# Refining a minibinder against a bacterial amidophosphoribosyltransferase

The target is a bacterial protein annotated as an amidophosphoribosyltransferase; the sequence used may cover only one domain.

Target sequence: MKVNPKAITGNWDKGFALDKHTLSSVYLGDDDNGHPQFDTTRTEIGEALFQLKYREGWGNIASLGSAMANGAKAAFAKIDLIVPMPASTVRARQPVTELAIEVARQLGRPVDLGLLQKGSTPQLKNLNTREEKDAVLAGVFSIHDAGMSAGPSDILLVDDLIHTGASLHAACAALRKSGKVGRIYVAAISWR

The starting design is a 63-residue minibinder with three helices.

Starting sequence: MSEEELRALRTLAKMILSGFPEYEDQIETMIPEIIEEFGLTEEEFYRRLSYVLDVVEKERAAQ

Computed backbone of the complex, before any changes:
């Protein structure tokens, strides 16, 4: 699977995404509601992720997980624990959870599916500033570290798509509240 | 599926296919709203969304 990794920065120690999500977009004009319409071409990584998220492309877990695990081995010296970004919706199979499990299997490290949990997100439409929206997002994640070892564990936080990084920033801030969390590394499938 | 459901799924499909990053929060909100409004299971929703995504993509290719 073709990759073109990019470093991503935030309040985590190091991070990368495997490739851009989108190669190109061609403006097609506005629709009847005045919204711009685009004909968008995805990278190989971006297409595999799209198929996984929206087209029941579960067969892509092996290849995406392998690409992410290889990238993590190259970028990060030590990983003790794999943690998925929690999903916003209830679903029988969660793409990011499945990716984290496969990455953990390939790295030979444990995965913790309960360490980081996401609560209900309040409606943002009544919030008028970026600071208000960031404060709401900062309270969305909770940490459940009772089962972690007492010594610090270096975390690989797994996500699918990064744009602004706001959710990753909020999740990282929550993880840093635990004295059992050491370094925090981030791996995303694609960036936009 | 009803005309109302199809219209909602077509709107969601167009937003997903646009690649426009400003739609990401709205897409995440619309999914549970559609599931609840039309009484779908999660499995039914994703199956129908996949079908409608195919329809919208074919329409764009014919333009």
């Amino acid at each position: 699977m073709k990759v073109n990794p990019k470093a991503i920065t935030g309040n985590w120690d190091k991070g990368f995404a495997l490739d851009k999500h989108t190669l190109s977009s061609v403006y097609l004009g506005d629709d009847d509601n005045g919204h711009p319409q685009f004909d968008t071409t995805r990278t190989e990584i971006g297409e595999a992720l799209f198929q996984l998220k929206y087209r029941e492309g579960w067969g892509n877990i092996a290849s995406l997980g392998s690409a992410m695990a290889n990238g993590a081995k190259a970028a990060f010296a030590k990983i003790d624990l794999i943690v998925p970004m929690p999903a916003s919706t209830v679903r029988a199979r969660q793409p990011v959870t499945e990716l984290a499990i496969e990455v953990a299997r390939q790295l030979g490290r444990p995965v913790d599916l309960g360490l980081l949990q996401k609560g209900s997100t309040p409606q943002l439409k009544n919030l008028n500033t970026r600071e208000e929206k960031d404060a709401v997002l900062a309270g969305v994640f909770s940490i459940h570290d009772a089962g972690m070892s007492a010594g610090p564990s270096d975390i690989l936080l797994v996500d699918d798509l990064i744009h602004t990084g706001a959710s990753l920033h909020a999740a990282c801030a929550a993880l840093r509240k635990s004295g059992k969390v050491g370094r925090i590394y981030v791996a995303a499938i694609s960036w936009r | 599926m009803s005309e109302e459901e199809l219209r909602a799924l077509r709107t969601l499909a167009k937003m997903i296919l646009s690649g426009f990053p400003e739609y990401e929060d709205q897409i995440e909100t619309m999914i549970p709203e559609i599931i609840e409004e039309f009484g779908l299971t999660e499995e039914e929703f994703y199956r129908r969304l996949s079908y409608v995504l195919d329809v919208v993509e074919k329409e764009r290719a014919a333009q």

On the target, the site includes a helix bearing F50 and Y54, strand residues from H35 to R42, and loops carrying R55, R91, H163 and R192. It offers both aromatic surface and positive charge.

Every structure and outcome here is computed, and none comes from a binding measurement. Each variant is compared with the reference, the best design up to that point.

## 1. Y46→K/L53→Q

The first variant, Y46→K/L53→Q, gives a large predicted loss. In binder helix 3, Y46 lies against target R91, while L53 rests on target F50, Y54 and R55. The variant cannot be placed reliably on the target. Lysine near an arginine and a polar amide against aromatic rings are both plausible liabilities, but their effects cannot be separated.

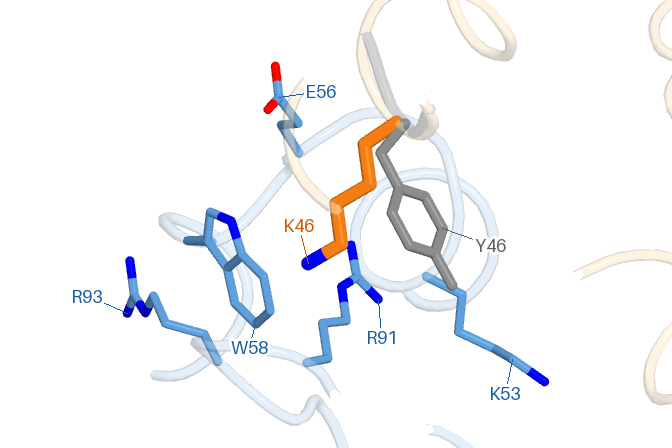
Y46→K laid onto the earlier design's pose near target K53, E56, W58, R91 and R93, with the old side chain gray, the new one orange and target residues blue. Only one of the repeated predictions is pictured each time, with dashes for its possible hydrogen bonds; the text follows the consensus of the predictions, so the two can differ.

## 2. L49→D

For L49→D, the prediction is a large loss. Binder L49, in helix 3, only grazes target Y54, yet with aspartate the model finds no dependable binding mode. So light a contact hardly explains this. The leucine may support the binder's own fold, where a buried charge would be costly.

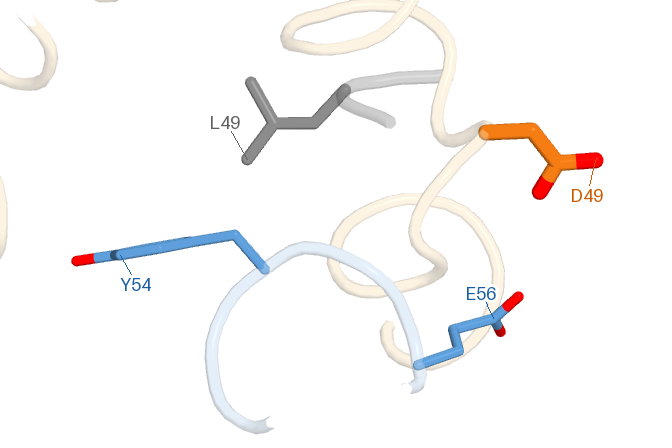
L49→D laid onto the earlier design's pose, with target Y54 and E56.

## 3. F20→Y

F20→Y brings a large predicted gain and becomes the reference. In the loop after binder helix 1, either ring sits against target P36 and F38. The differences appear nearby: binder S18 now touches target F38 and hydrogen-bonds to its backbone, and binder Y23 meets target H35. Binder R60 loses its hydrogen bond to target Q37. The added hydroxyl has no evident partner, so it may act by settling the loop against the strand.

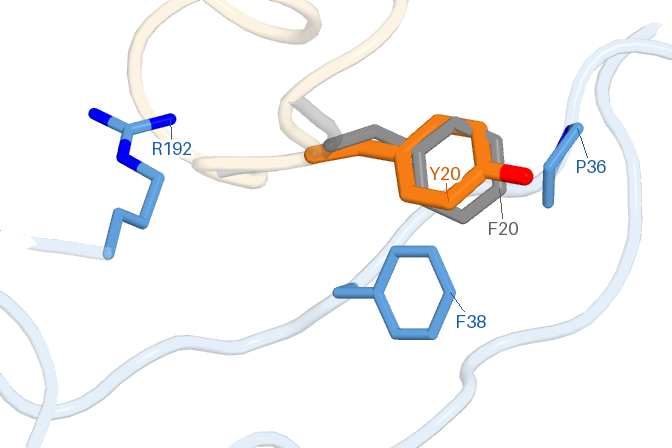
F20→Y with target P36, F38 and R192.

## 4. L17→I

A large predicted loss follows L17→I. Leucine in binder helix 1 rests on target F50, whereas isoleucine leaves that ring and just brushes target R42. Neighboring binder S18 loses its hydrogen bonds to target F38 and T40, and binder Y20 finds new contacts at target H21 and Y54. This suggests that the segment shifts without leucine's particular shape, even when hydrophobicity is preserved.

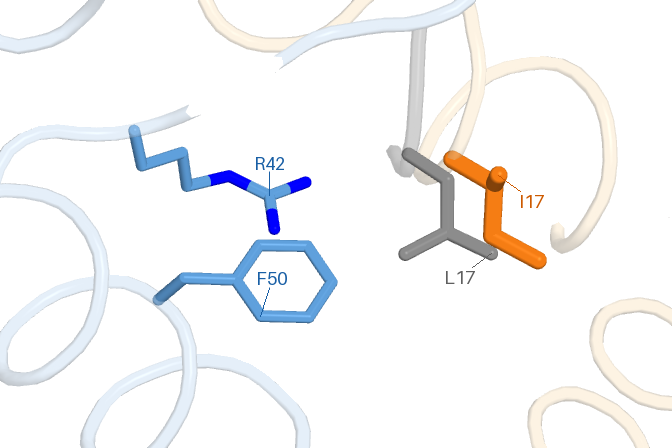
L17→I with target R42 and F50.

## 5. E24→D/D25→S

The pair E24→D/D25→S yields a predicted gain, and both substitutions enter the reference. In binder helix 2, D24 keeps the glutamate's salt bridge to target R192. Position 25 stays peripheral, with serine skimming target K125 as well as L124. Binder R60 regains its hydrogen bond to target Q37. A shorter acid might hold the bridge with less flexibility, but neither substitution can be credited alone.

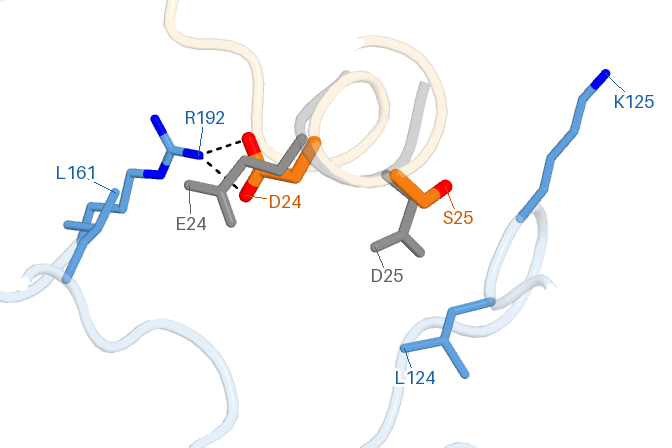
E24→D/D25→S with target L124, K125, L161 and R192.

## 6. D54→K

D54→K produces a predicted loss. The aspartate, in binder helix 3, forms a salt bridge with target R55. Lysine still lies against that arginine, but puts like charges together, which probably explains the setback. Contacts from binder P32 to target T89 and binder Y46 to target E56 also disappear.

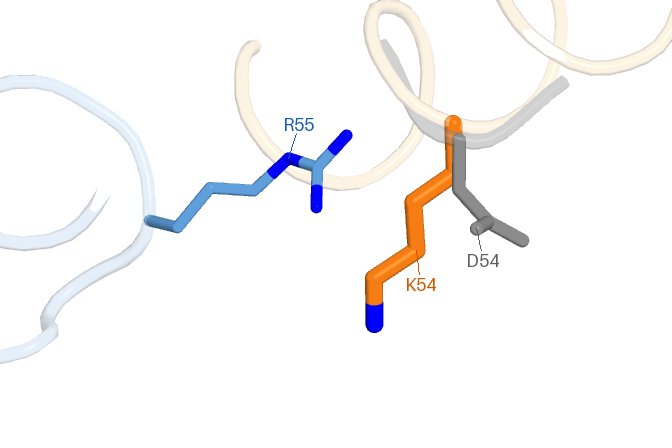
D54→K with target R55.

## 7. Y20→N/D24→E

With Y20→N/D24→E, the predicted loss is large. Asparagine in the binder loop keeps no lasting contact where tyrosine covered target P36 and F38. Binder E24 only skirts target L161, H163 and R192, without the salt bridge. Binder S18 and Y23 also lose hydrogen bonds to the target's strand backbone. Since glutamate made the bridge in earlier designs, the missing ring is the likelier cause, though this variant does not isolate it.

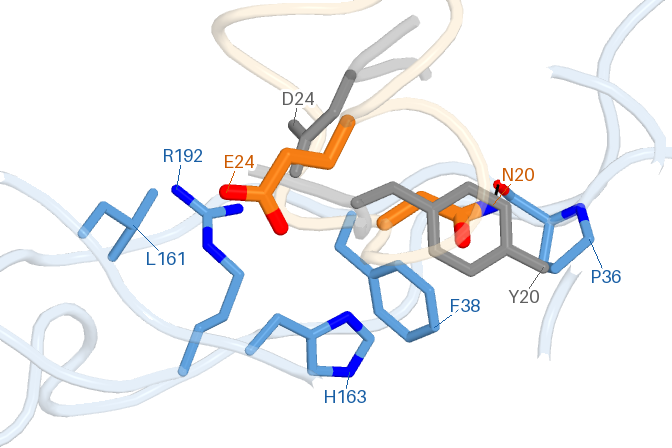
Y20→N/D24→E with target P36, F38, L161, H163 and R192.

## 8. E42→D

E42→D leaves the prediction essentially unchanged, and the reference keeps glutamate. At the start of binder helix 3, either acid touches target R91 and hydrogen-bonds to the backbone of target A92. Aspartate gives up the salt bridge to R91 and the packing against A92, so these appear dispensable.

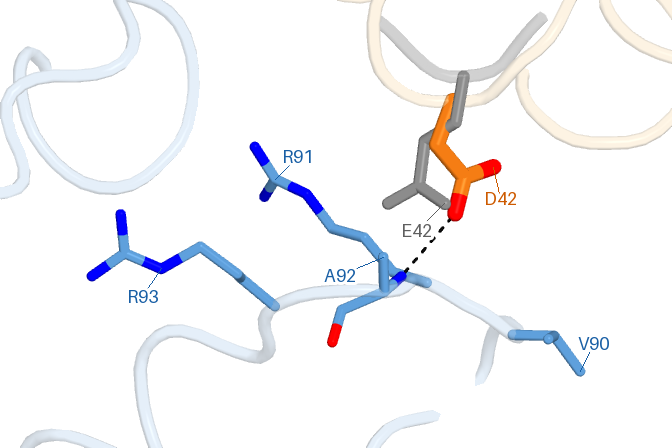
E42→D with target V90, R91, A92 and R93.

## 9. L53→F

A predicted gain comes with L53→F, which is carried forward. Phenylalanine in binder helix 3 meets the same target residues as leucine, F50, Y54 and R55, and binder Y46 now reaches target Y54 too. The broader ring plausibly fills this aromatic patch better. The gain comes despite the loss of binder S50's packing and E57's salt bridge with target R55, and of binder R60's hydrogen bond to target Q37.

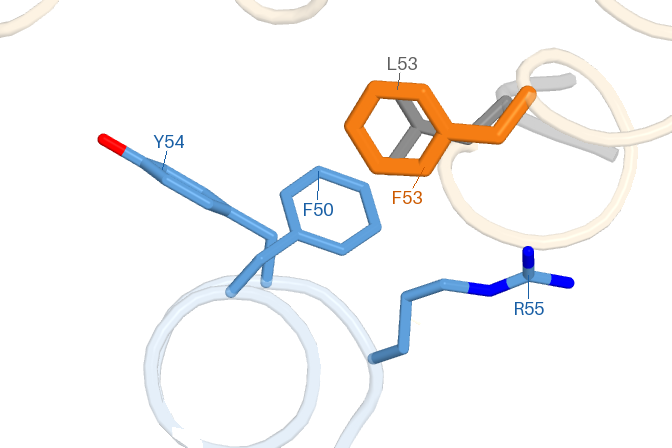
L53→F with target F50, Y54 and R55.

## 10. F53→V

F53→V results in a predicted loss. Binder V53 retains target F50 and R55 but no longer reaches Y54, and binder Y46 loses touch with target Y54 and E56. New contacts from binder S50 and D54 to target R55 do not compensate. Valine seems too small to span the patch.

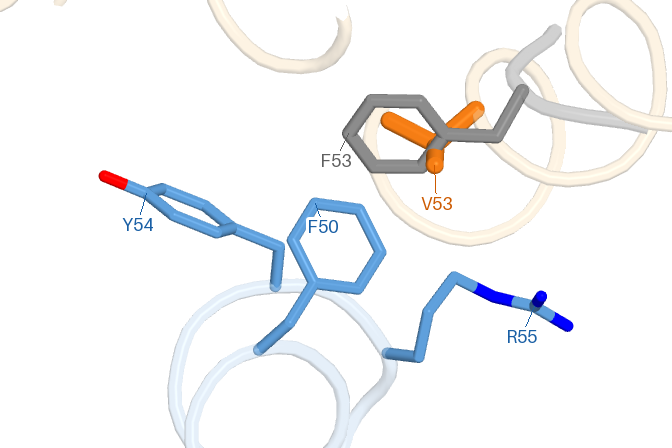
F53→V with target F50, Y54 and R55.

## 11. Y20→F/F53→D

Combining Y20→F/F53→D leads to a large predicted loss. In the reference, these binder rings cover target P36 and F38 and the patch around target F50, respectively. The variant has no trustworthy modelled position. Reverting position 20 undoes an earlier gain, and aspartate would press a charge against aromatic surface, so both may contribute.

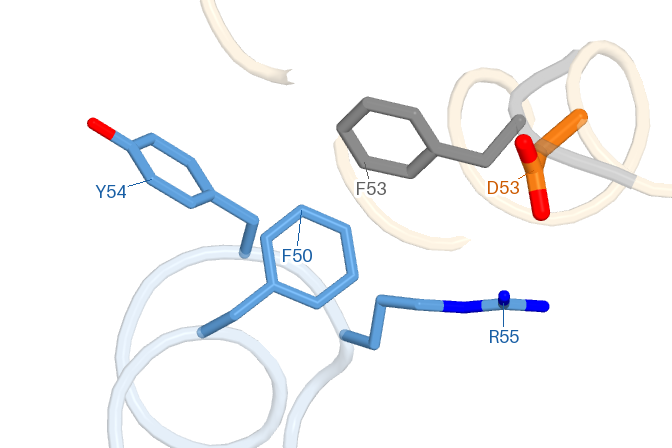
F53→D laid onto the earlier design's pose, with target F50, Y54 and R55.

## 12. L17→S

L17→S registers a predicted loss. Binder S17 makes a backbone hydrogen bond with target T40 but leaves target F50 untouched. Along the strand, binder S18 loses its hydrogen bond to target F38, Y20 its contact with target P36, and Y23 its contact with target H35. As with isoleucine, leaving F50 seems to unsettle the neighboring segment.

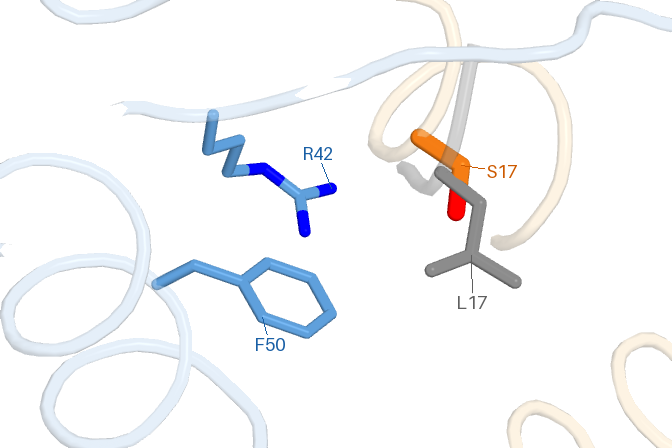
L17→S with target R42 and F50.

## 13. D24→Y/F53→I

The outcome of D24→Y/F53→I is a large predicted loss. Binder Y24 trades the salt bridge with target R192 for packing against target L161 and H163. Binder I53 keeps only target R55, losing F50 and Y54, while binder Y46 slips from target Y54 and E56. Binder E57 recovers its salt bridge to target R55, apparently too little to offset this. Either substitution could account for much of the loss.

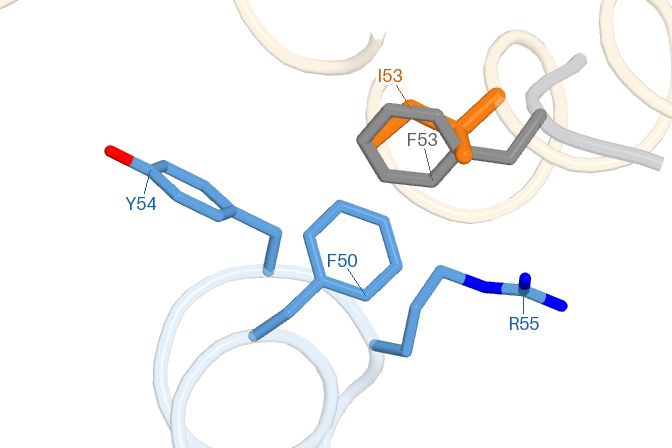
F53→I with target F50, Y54 and R55.

## 14. E42→R

For E42→R, the model gives a predicted loss. Binder R42 still lies against target R91, but the hydrogen bond to the backbone of target A92 is gone. Both acids made that bond, suggesting that this spot suits an acceptor and disfavors another positive charge.

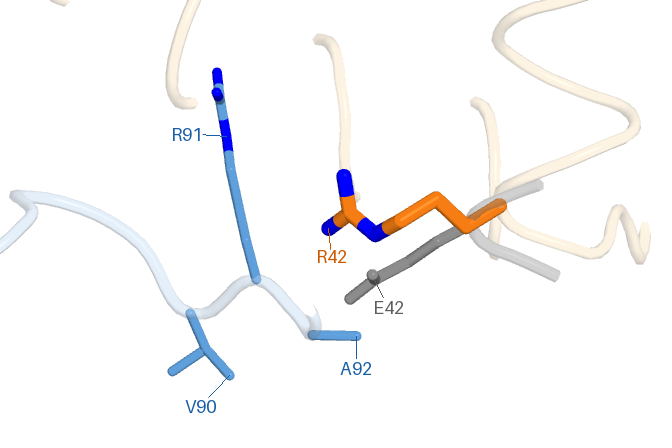
E42→R with target V90, R91 and A92.

## 15. E28→D/R47→K

E28→D/R47→K makes no appreciable difference to the prediction and is not retained. In binder helix 2, E28 grazes target S88 and T89, while D28 sits more closely on S88. In binder helix 3, either base at position 47 only brushes target E56. Both substitutions preserve charge at the interface's edge, which may explain the tolerance.

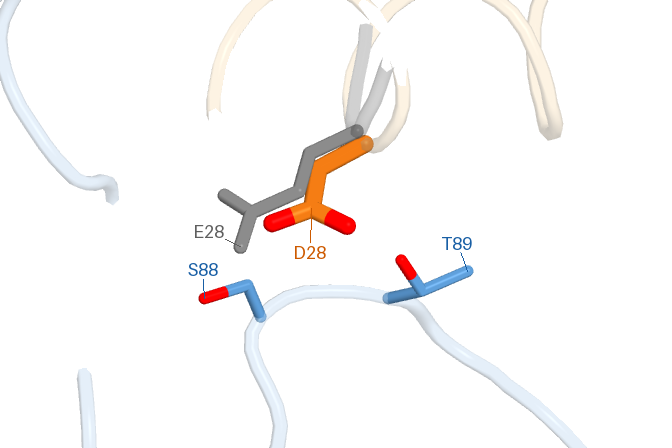
E28→D with target S88 and T89.

## The resulting design

The best design carries F20→Y/E24→D/D25→S/L53→F. It represents a large predicted gain over the start, and its interface is modelled with confidence.

Final sequence: MSEEELRALRTLAKMILSGYPEYDSQIETMIPEIIEEFGLTEEEFYRRLSYVFDVVEKERAAQ

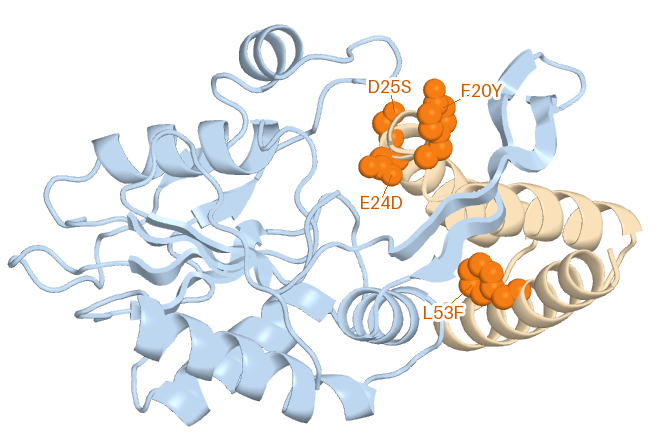
The final complex, with the target pale blue, the binder pale orange and side chains that differ from the start as orange spheres.

## What this target wants from a binder

The predictions favor hydrophobic coverage of the target's aromatic patches. At target F50 and Y54, phenylalanine does best among the residues tried at binder position 53, alongside binder I16, L17 and Y46. At target P36 and F38, they favor tyrosine at binder position 20, with binder S18 and Y23 hydrogen-bonding to the strand backbone.

Around these patches, they favor acids facing target arginines: binder D24 at R192, binder D54 at R55, and either acid at binder position 42, beside R91 and A92.

They disfavor positive charge at binder positions 42 and 54, isoleucine or serine at 17, valine at 53 and aspartate at 49. Polar replacements for the side chains at binder positions 20, 46 and 53 also look risky, although those appear only in paired substitutions.